Researcher: The target is an anti-anti-sigma factor from Lentzea: MSRQSDGGVSVLTARAVDHDGIAVVVVSGEIDRITENSPLDEAFFAVRQSPAGLVIDLDGVTFFGSAGINMLVAVRREAASAGVPFAVVAETRLVLRPLEVSGVDALLSVHPALPDALAALRSAQPSPR

The starting antibody Fv, with heavy (HC) and light (LC) chains each numbered sequentially, is: VH: QVQLVQSGAEVKKPGASVKVSCKASGYDFVSYSINWMRQAPGQGLEWMGWIKPILGSITYADKFQGRVTFTLDTSISTAYMELSRLRSDDTAVYYCARDGPADTPAGYYWGQGTLVTVSS VL: DVVMTQSPLSLPVTLGQPASISCRSSQSLLNDFGFNMLHWYLQKPGQSPQLLIYLASERASGVPDRFSGSGSGTDFTLKISRVEAEDVGVYYCMQNLQGLITFGQGTKLEIK

A model of the two together, with the target as the first chain:
């Protein structure tokens, strides 16, 4: 994804990597109405490969609002439909606060670091797969 | 395995305070909220509030605002509920609960309950 | 102030027969993202509550398929297709829309 021109235009990268059968979509930059489709498309593609689980890692995100929330809800629905366990990595207040205010944090499995999210997805706890 | 183990039964006089502990094991303690409920003898469940360790936020049910305090000790994976200015109608079993595995947004893992008896 | 009203409050049932419990909320429990924030619990005698159904219709892990949930908005139903002796206890509906929790009054299921 090439960077858009200077002057306040959003910049975002989203890349899927594998961790022992769990797909991890690493997101960096600003998630807004212009950029939200990049992580969404990466996650949907990953889910359709029937992974053992899906993580969206938001540790590198520098802007997060309603577009980011809608993207996470859409991914949750897609993962649930495909039987793929889903978790989110987020530690910064700029991501966590919008999730709390919207109430969406209750619908997500949110963890402060990638190892925590991976451990949660690998546990024998009851969850859709 | 996820477990929530609560402190033992307590007998208190009106006007005193009680602090119930809820020790968690088998999961990343800071990643999940803890809810507190109570149940008076022969009565239904009543929500007291929640604490979300990762977000650093707390909500108390209106009925308990000003009398209840939730705290955490993350070094020992323990949540606490303290209820002050106890009355006889605070006699109840007190529960802590954690939400279930990913995408289960409802209390799934419950402590065994702590009976608090308030009598003069 | 979401009020949760269960019906009936007492439910005697013959073993092997179906049972149905109604829960009505004073406002819609459907959130902006299409989830019904309504859940069902069973509290067996002498035990902590256990989750049966979440998000109106999803069975929690380990819950037998004779339990099912349905409904949307303000009206919800828990059904047991064939009641077994281990199903005795008090059933609660619970809402957690907007981060505040309210329980119904409970329905005591007994074998008659």
């Amino acid at each position: 994804m090439s960077r858009q021109s200077d002057g306040g235009v959003s910049v975002l990268t989203a890349r899927a990597v594998d961790h022992d059968g769990i797909a991890v979509v690493v997101v960096s930059g600003e998630i807004d109405r212009i950029t939200e489709n990049s992580p969404l498309d990466e996650a949907f593609f990953a889910v359709r490969q029937s992974p053992a689980g899906l993580v969206i890692d938001l540790d590198g995100v520098t802007f997060f609002g309603s577009a980011g929330i809608n993207m996470l809800v859409a991914v949750r629905r897609e993962a649930a439909s495909a039987g793929v366990p889903f978790a989110v990595v987020a530690e910064t207040r700029l991501v966590l606060r919008p999730l709390e205010v919207s109430g969406v944090d209750a619908l997500l499995s949110v963890h402060p670091a990638l190892p925590d999210a991976l451990a949660a997805l690998r546990s024998a706890q009851p969850s859709p797969r | 395995q996820v477990q929530l183990v609560q402190s033992g039964a307590e007998v208190k006089k009106p006007g005193a305070s009680v602090k119930v502990s809820c020790k968690a094991s088998g999961y990343d303690f800071v990643s999940y909220s803890i809810n507190w409920m109570r149940q008076a003898p022969g009565q239904g469940l009543e929500w007291m509030g929640w604490i979300k360790p990762i977000l650093g936020s707390i909500t108390y049910a209106d009925k308990f605002q000003g009398r209840v305090t939730f705290t955490l000790d993350t070094s020992i994976s323990t949540a606490y509920m303290e209820l002050s200015r106890l009355r006889s109608d605070d006699t109840a079993v007190y529960y802590c609960a954690r939400d279930g595995p990913a995408d289960t947004p409802a209390g799934y893992y419950w402590g065994q309950g702590t009976l608090v008896t308030v009598s003069s | 102030d979401v009020v949760m009203t269960q019906s009936p409050l007492s439910l005697p049932v013959t073993l092997g027969q179906p049972a149905s419990i109604s829960c009505r909320s004073s406002q819609s429990l459907l959130n902006d993202f299409g989830f019904n924030m309504l859940h069902w619990y069973l509290q067996k005698p002498g035990q902590s509550p256990q989750l049966l159904i979440y998000l109106a219709s999803e069975r929690a892990s380990g819950v037998p398929d004779r339990f099912s949930g349905s409904g949307s908005g303000t009206d919800f139903t828990l059904k047991i297709s064939r009641v077994e002796a281990e199903d005795v206890g008090v059933y609660y509906c619970m809402q957690n829309l907007q981060g505040l929790i309210t329980f119904g009054q409970g329905t005591k299921l007994e074998i008659k």

Every structure and outcome here is computed, and nothing is measured.

What happens with LC F33→M, in CDR-L1?

Modeller: It is predicted to be severely damaging. The phenylalanine rests against target I69, V73 and V104 and has a backbone hydrogen bond with R77. Methionine yields no reliable pose, so I can only infer that this hydrophobic patch prefers a rigid ring.

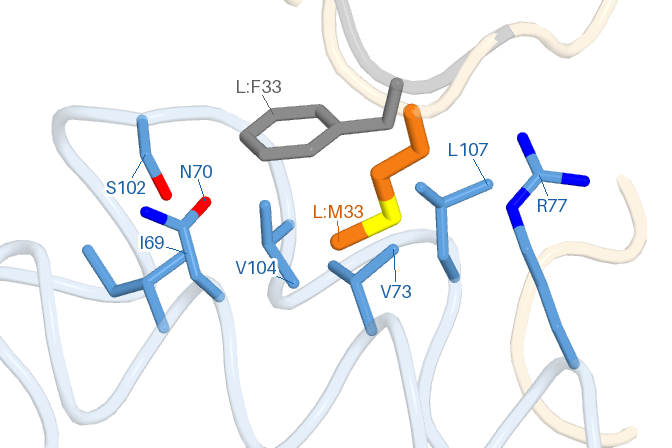
LC F33→M overlaid on the starting pose, with the old side chain gray, the new one orange and target residues, including I69, V73 and V104, blue. Throughout, dashed lines are the polar contacts of just the one model drawn; the text follows the consensus of the predictions, so the two can differ.

Researcher: What about HC I54→L in CDR-H2, together with HC A102→W and D103→G in CDR-H3?

Modeller: This variant is predicted to be strongly advantageous and becomes the parent. HC L54 still meets target L96 and P112. Where alanine only grazed the target, tryptophan covers P85, Q125 and P126, while glycine gives up a backbone hydrogen bond to R76. Elsewhere, HC K52 gains a salt bridge to target E100, LC F33 reaches S102, and LC L55 replaces HC P105 against L107. The large ring plausibly helps by burying surface, but no substitution is isolated.

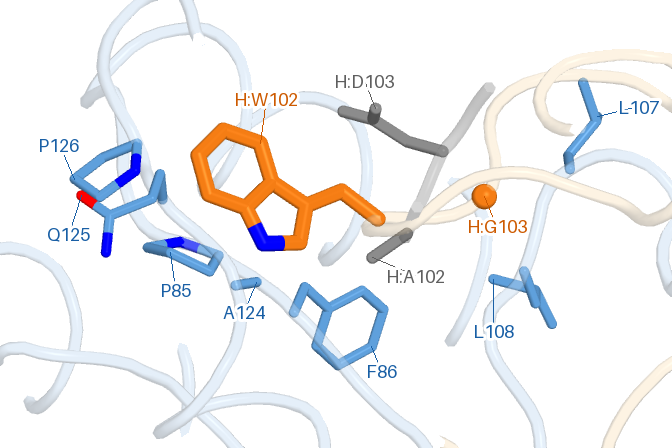
HC A102→W and D103→G near target P85, F86, Q125 and P126.

Researcher: How do HC D28→R, S31→K and Y32→N fare together in CDR-H1?

Modeller: They are predicted to be damaging. Arginine turns a like-charge encounter with target D116 into a salt bridge, but the hydrogen bond and packing that HC S31 and Y32 supplied at target H111 disappear. CDR-L1 also loses some packing. These losses may outweigh the new charge pair.

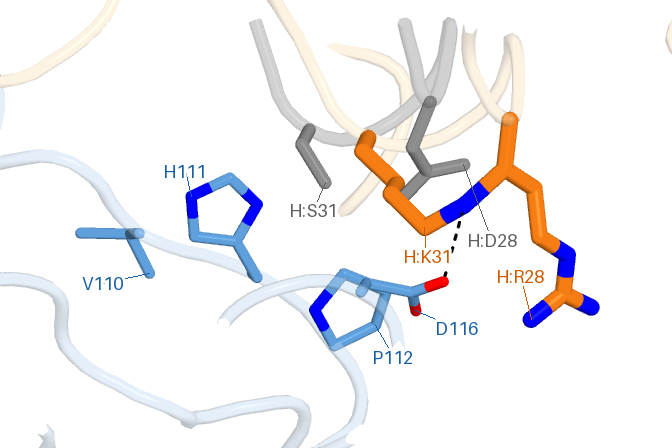
HC S31→K and D28→R beside target H111, P112 and D116.

Researcher: And HC S31→I alone?

Modeller: That is predicted to be damaging too. Isoleucine lies against target H111, P112 and D116 but cannot make serine's hydrogen bond to H111, and neighbouring HC D28 and Y32 lose their packing. A small polar group seems to fit better.

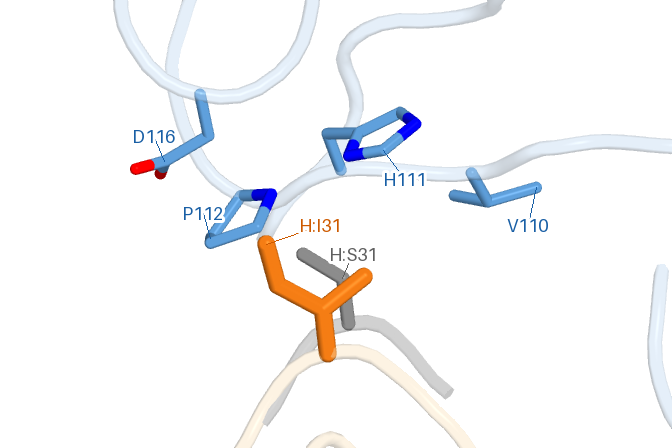
HC S31→I with target V110, H111, P112 and D116.

Researcher: What does HC S57→R do in CDR-H2?

Modeller: The prediction is that it is severely damaging. Serine hydrogen-bonds to target E100, whereas the arginine variant cannot be placed with confidence. Arginine could complement that acid, but may be too long for the space.

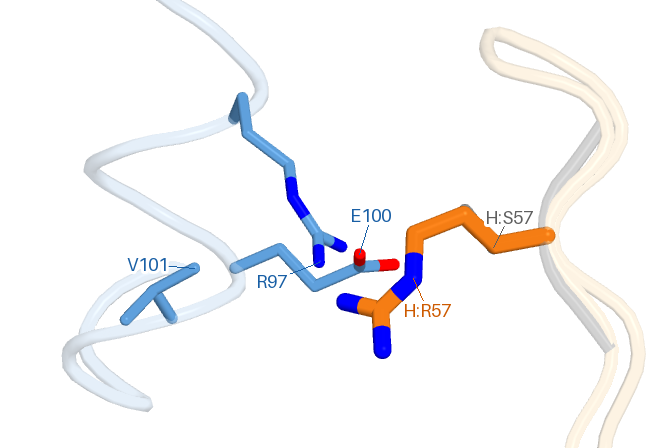
HC S57→R overlaid on the parent's pose near target R97, E100 and V101.

Researcher: How about HC G103→Q in CDR-H3?

Modeller: It is predicted to be tolerated, with no real change, so glycine stays. Glycine only skims the target, while glutamine restores the backbone hydrogen bond to R76 and leans on R76 and F86. Those added contacts bring no evident benefit.

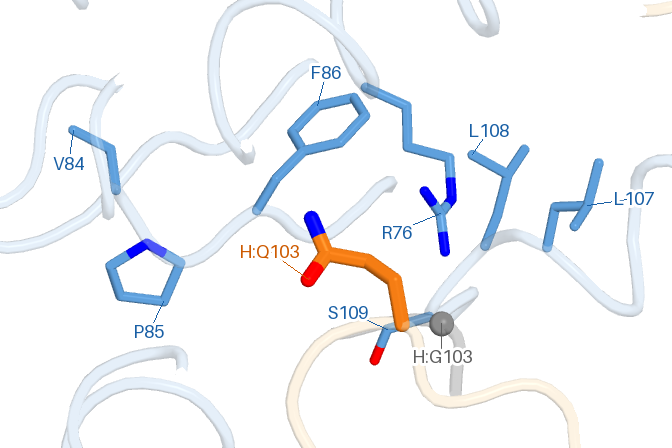
HC G103→Q beside target R76, P85 and F86.

Researcher: And LC N96→P, in CDR-L3?

Modeller: Proline is predicted to be highly damaging. The asparagine merely brushes target A106, yet the variant has no dependable pose. Contacts do not explain this; proline's restricted backbone may distort the loop.

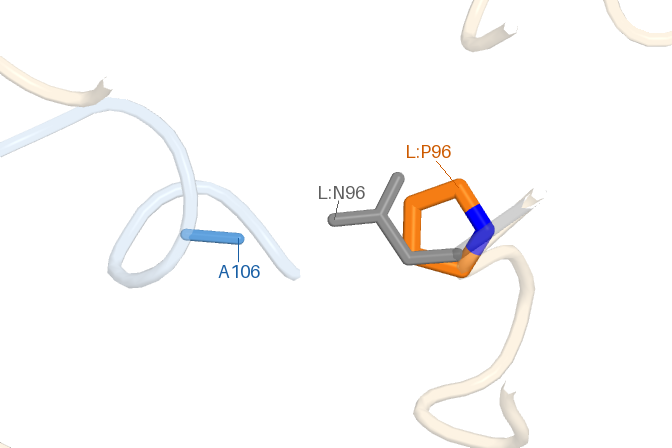
LC N96→P overlaid on the parent's pose near target A106.

Researcher: What follows from LC F33→L in CDR-L1?

Modeller: This substitution is predicted to be severely damaging. The backbone hydrogen bond with target R77 survives, but packing against I69, V73, S102 and V104 goes, as does the salt bridge from HC K52 to target E100. As with methionine, hydrophobicity alone appears insufficient.

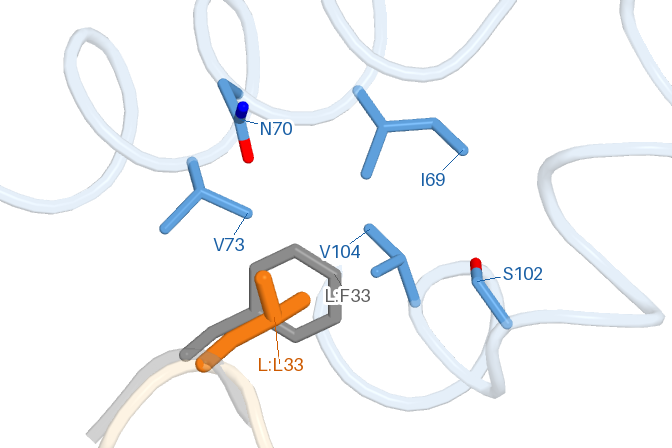
LC F33→L with target I69, V73, S102 and V104.

Researcher: Suppose HC S31→G and Y32→R in CDR-H1 are combined with HC L55→I in CDR-H2?

Modeller: The combination is predicted to be damaging. Glycine loses the hydrogen bond to target H111, although arginine still touches H111 and bonds to the V110 backbone. Isoleucine keeps leucine's contacts with target L96 and E100, trading packing on R93 for a backbone hydrogen bond. Losing the serine may matter, but the effects cannot be separated.

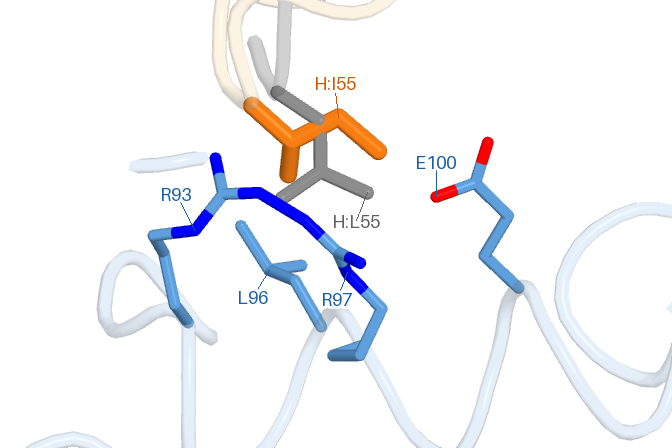
HC L55→I near target R93, L96 and E100.

Researcher: What about HC Y32→T by itself, in CDR-H1?

Modeller: Threonine is predicted to be tolerated, about level with the parent, which is kept. The tyrosine's contact with target H111 vanishes with nothing steady in its place, suggesting that this ring contributes little.

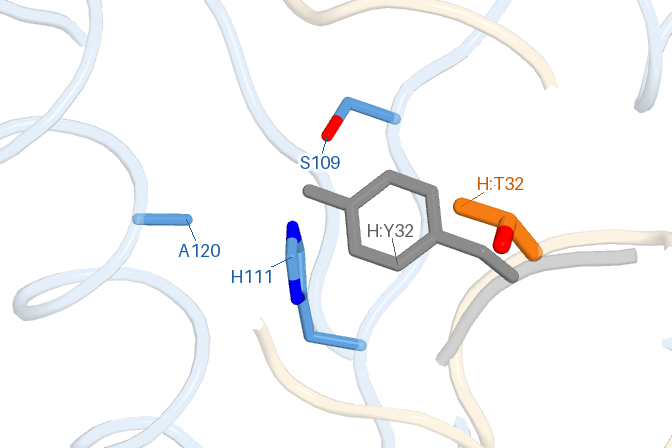
HC Y32→T with target S109, H111 and A120.

Researcher: And HC L55→F in CDR-H2?

Modeller: It is predicted to be advantageous, and this variant is the new parent. Phenylalanine retains target L96 and E100, extends to D105, and meets R93 through a backbone hydrogen bond instead of packing. HC L54 also gains contact with target H111. A broader, flatter side chain probably covers this surface more fully.

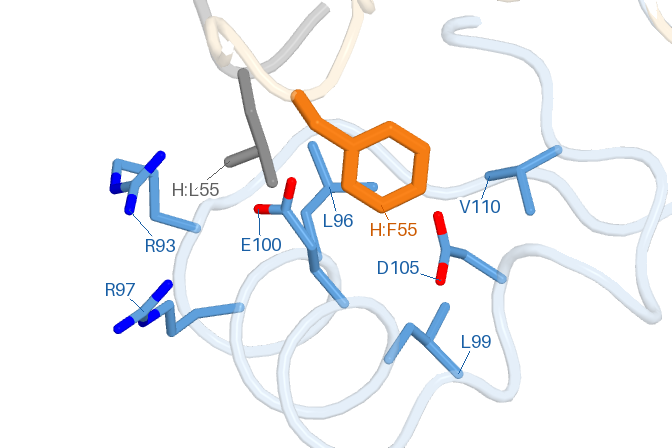
HC L55→F beside target R93, L96, E100 and D105.

Researcher: How does HC D28→R behave alone in CDR-H1?

Modeller: On its own it is predicted to be tolerated, with no gain, and is not carried forward. A salt bridge to target D116 replaces the pairing of like charges. Perhaps water screens this site enough that charge matters little.

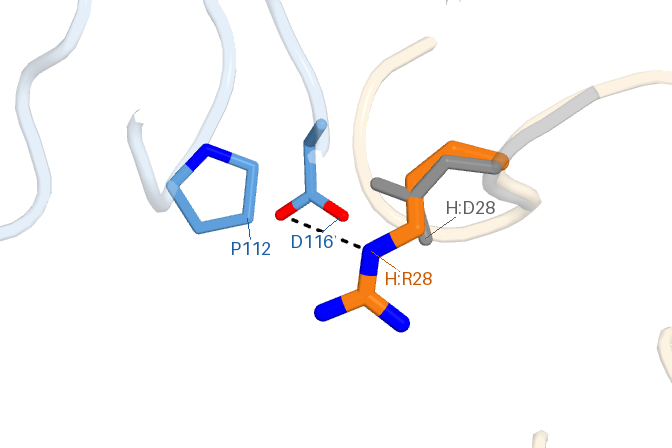
HC D28→R near target P112 and D116.

Researcher: What of HC W102→Q and G103→F in CDR-H3, with LC F33→L?

Modeller: Together they are predicted to be severely damaging. Glutamine keeps target P85 and bonds to the F86 backbone but loses A124. HC F103 adds packing against target R76 and F86. LC L33 holds target V73, V104 and R77 but misses I69 and S102. That leucine is damaging alone in an earlier parent, making it a likely contributor; the cost of removing tryptophan remains unknown.

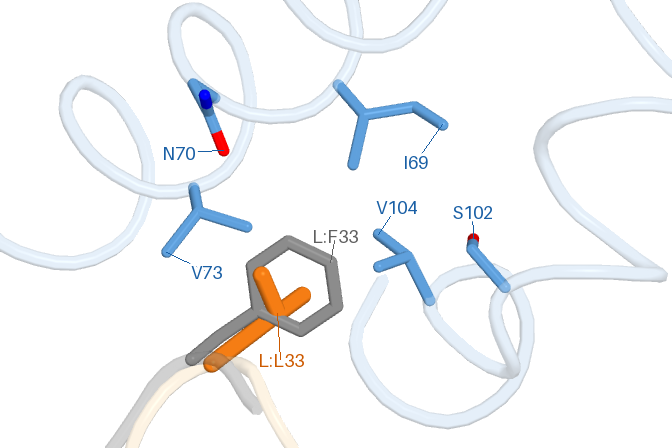
LC F33→L among target I69, V73, S102 and V104.

Researcher: What does LC S61→I do in CDR-L2?

Modeller: The change is predicted to be tolerated and essentially neutral, so serine remains. Either residue only grazes target P126. HC P101 and Y108 pick up contact with target P126, and HC W102 with A120, to no apparent effect.

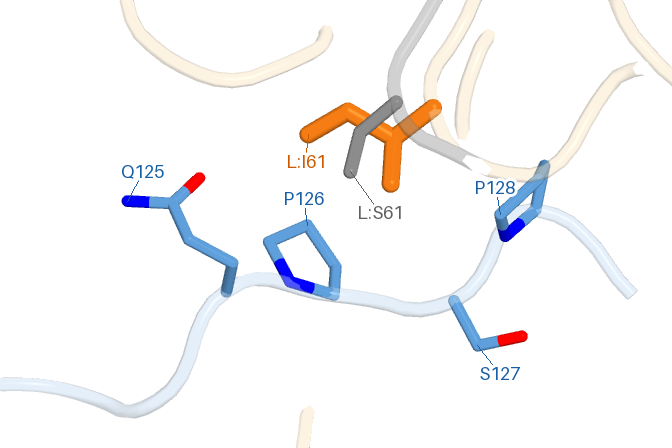
LC S61→I near target Q125, P126, S127 and P128.

Researcher: And LC F35→L, in CDR-L1?

Modeller: Leucine here is predicted to be highly damaging. It keeps target V73 and L107 but loses R76 and R77. LC F33 gains contact with target N70 while losing its backbone hydrogen bond with R77. The ring at LC 35 likely offers the arginines a flat face and helps position the loop.

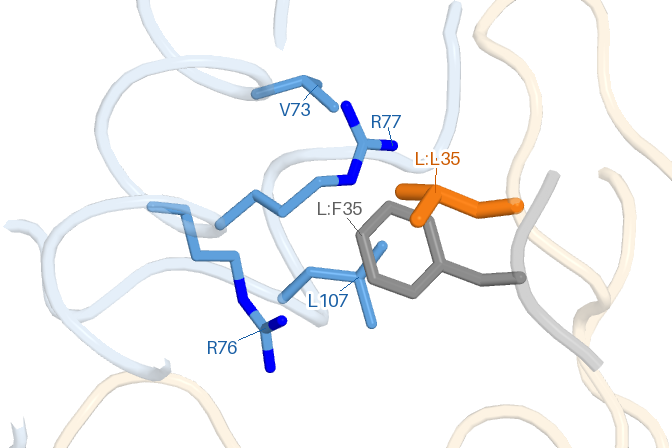
LC F35→L with target V73, R76, R77 and L107.

Researcher: How does HC G107→S fare in CDR-H3?

Modeller: Serine is predicted to be advantageous and is carried forward. Neither residue makes steady contact with the target. However, HC W102 gains target A120, HC G103 forms a backbone hydrogen bond to R76, and HC P105 meets A106, while LC M37 leaves target L107. The effect looks indirect, possibly through a less flexible loop.

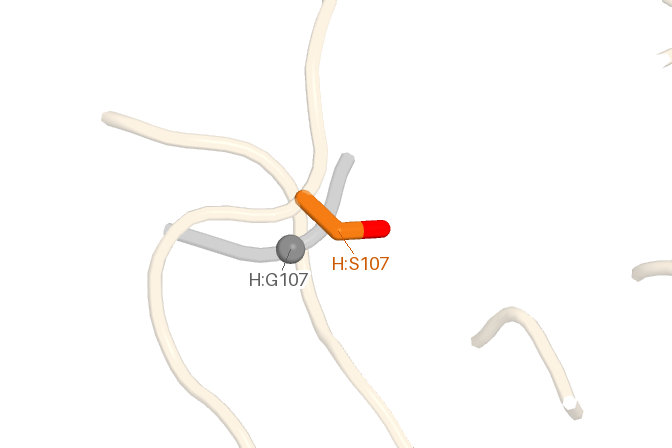
HC G107→S, with no target residue close enough to be drawn.

Researcher: Which design ranks highest overall?

Modeller: The one carrying HC I54→L, L55→F, A102→W, D103→G and G107→S. It ranks far above the start and has a confidently predicted interface: VH: QVQLVQSGAEVKKPGASVKVSCKASGYDFVSYSINWMRQAPGQGLEWMGWIKPLFGSITYADKFQGRVTFTLDTSISTAYMELSRLRSDDTAVYYCARDGPWGTPASYYWGQGTLVTVSS VL: DVVMTQSPLSLPVTLGQPASISCRSSQSLLNDFGFNMLHWYLQKPGQSPQLLIYLASERASGVPDRFSGSGSGTDFTLKISRVEAEDVGVYYCMQNLQGLITFGQGTKLEIK

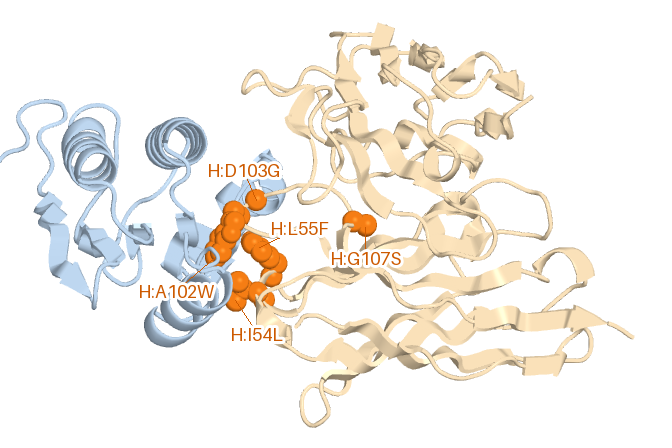
The final complex, with the target pale blue, the binder pale orange and side chains that differ from the start as orange spheres.

Researcher: What does this target want from a binder?

Modeller: The predictions favor aromatic rings at LC 33 and 35, covering target I69, V73, V104 and L107 alongside R76 and R77. Around target L96 and P112, they favor phenylalanine at HC 55 beside an aliphatic HC 54, with HC K52 pairing with target E100 and D105. Small hydrogen-bonding side chains suit HC 31, facing target H111, and HC 57, facing target E100. In CDR-H3, serine is preferred at HC 107, and HC W102 spans target P85 and the helix around A120, though its support comes only from combined substitutions.

HC 28, 32 and 103 and LC 61 look more permissive, and extra contacts there need not improve predicted binding. The predictions argue against replacing either CDR-L1 ring with an aliphatic chain, putting bulky residues at HC 31 or 57, or placing proline at LC 96.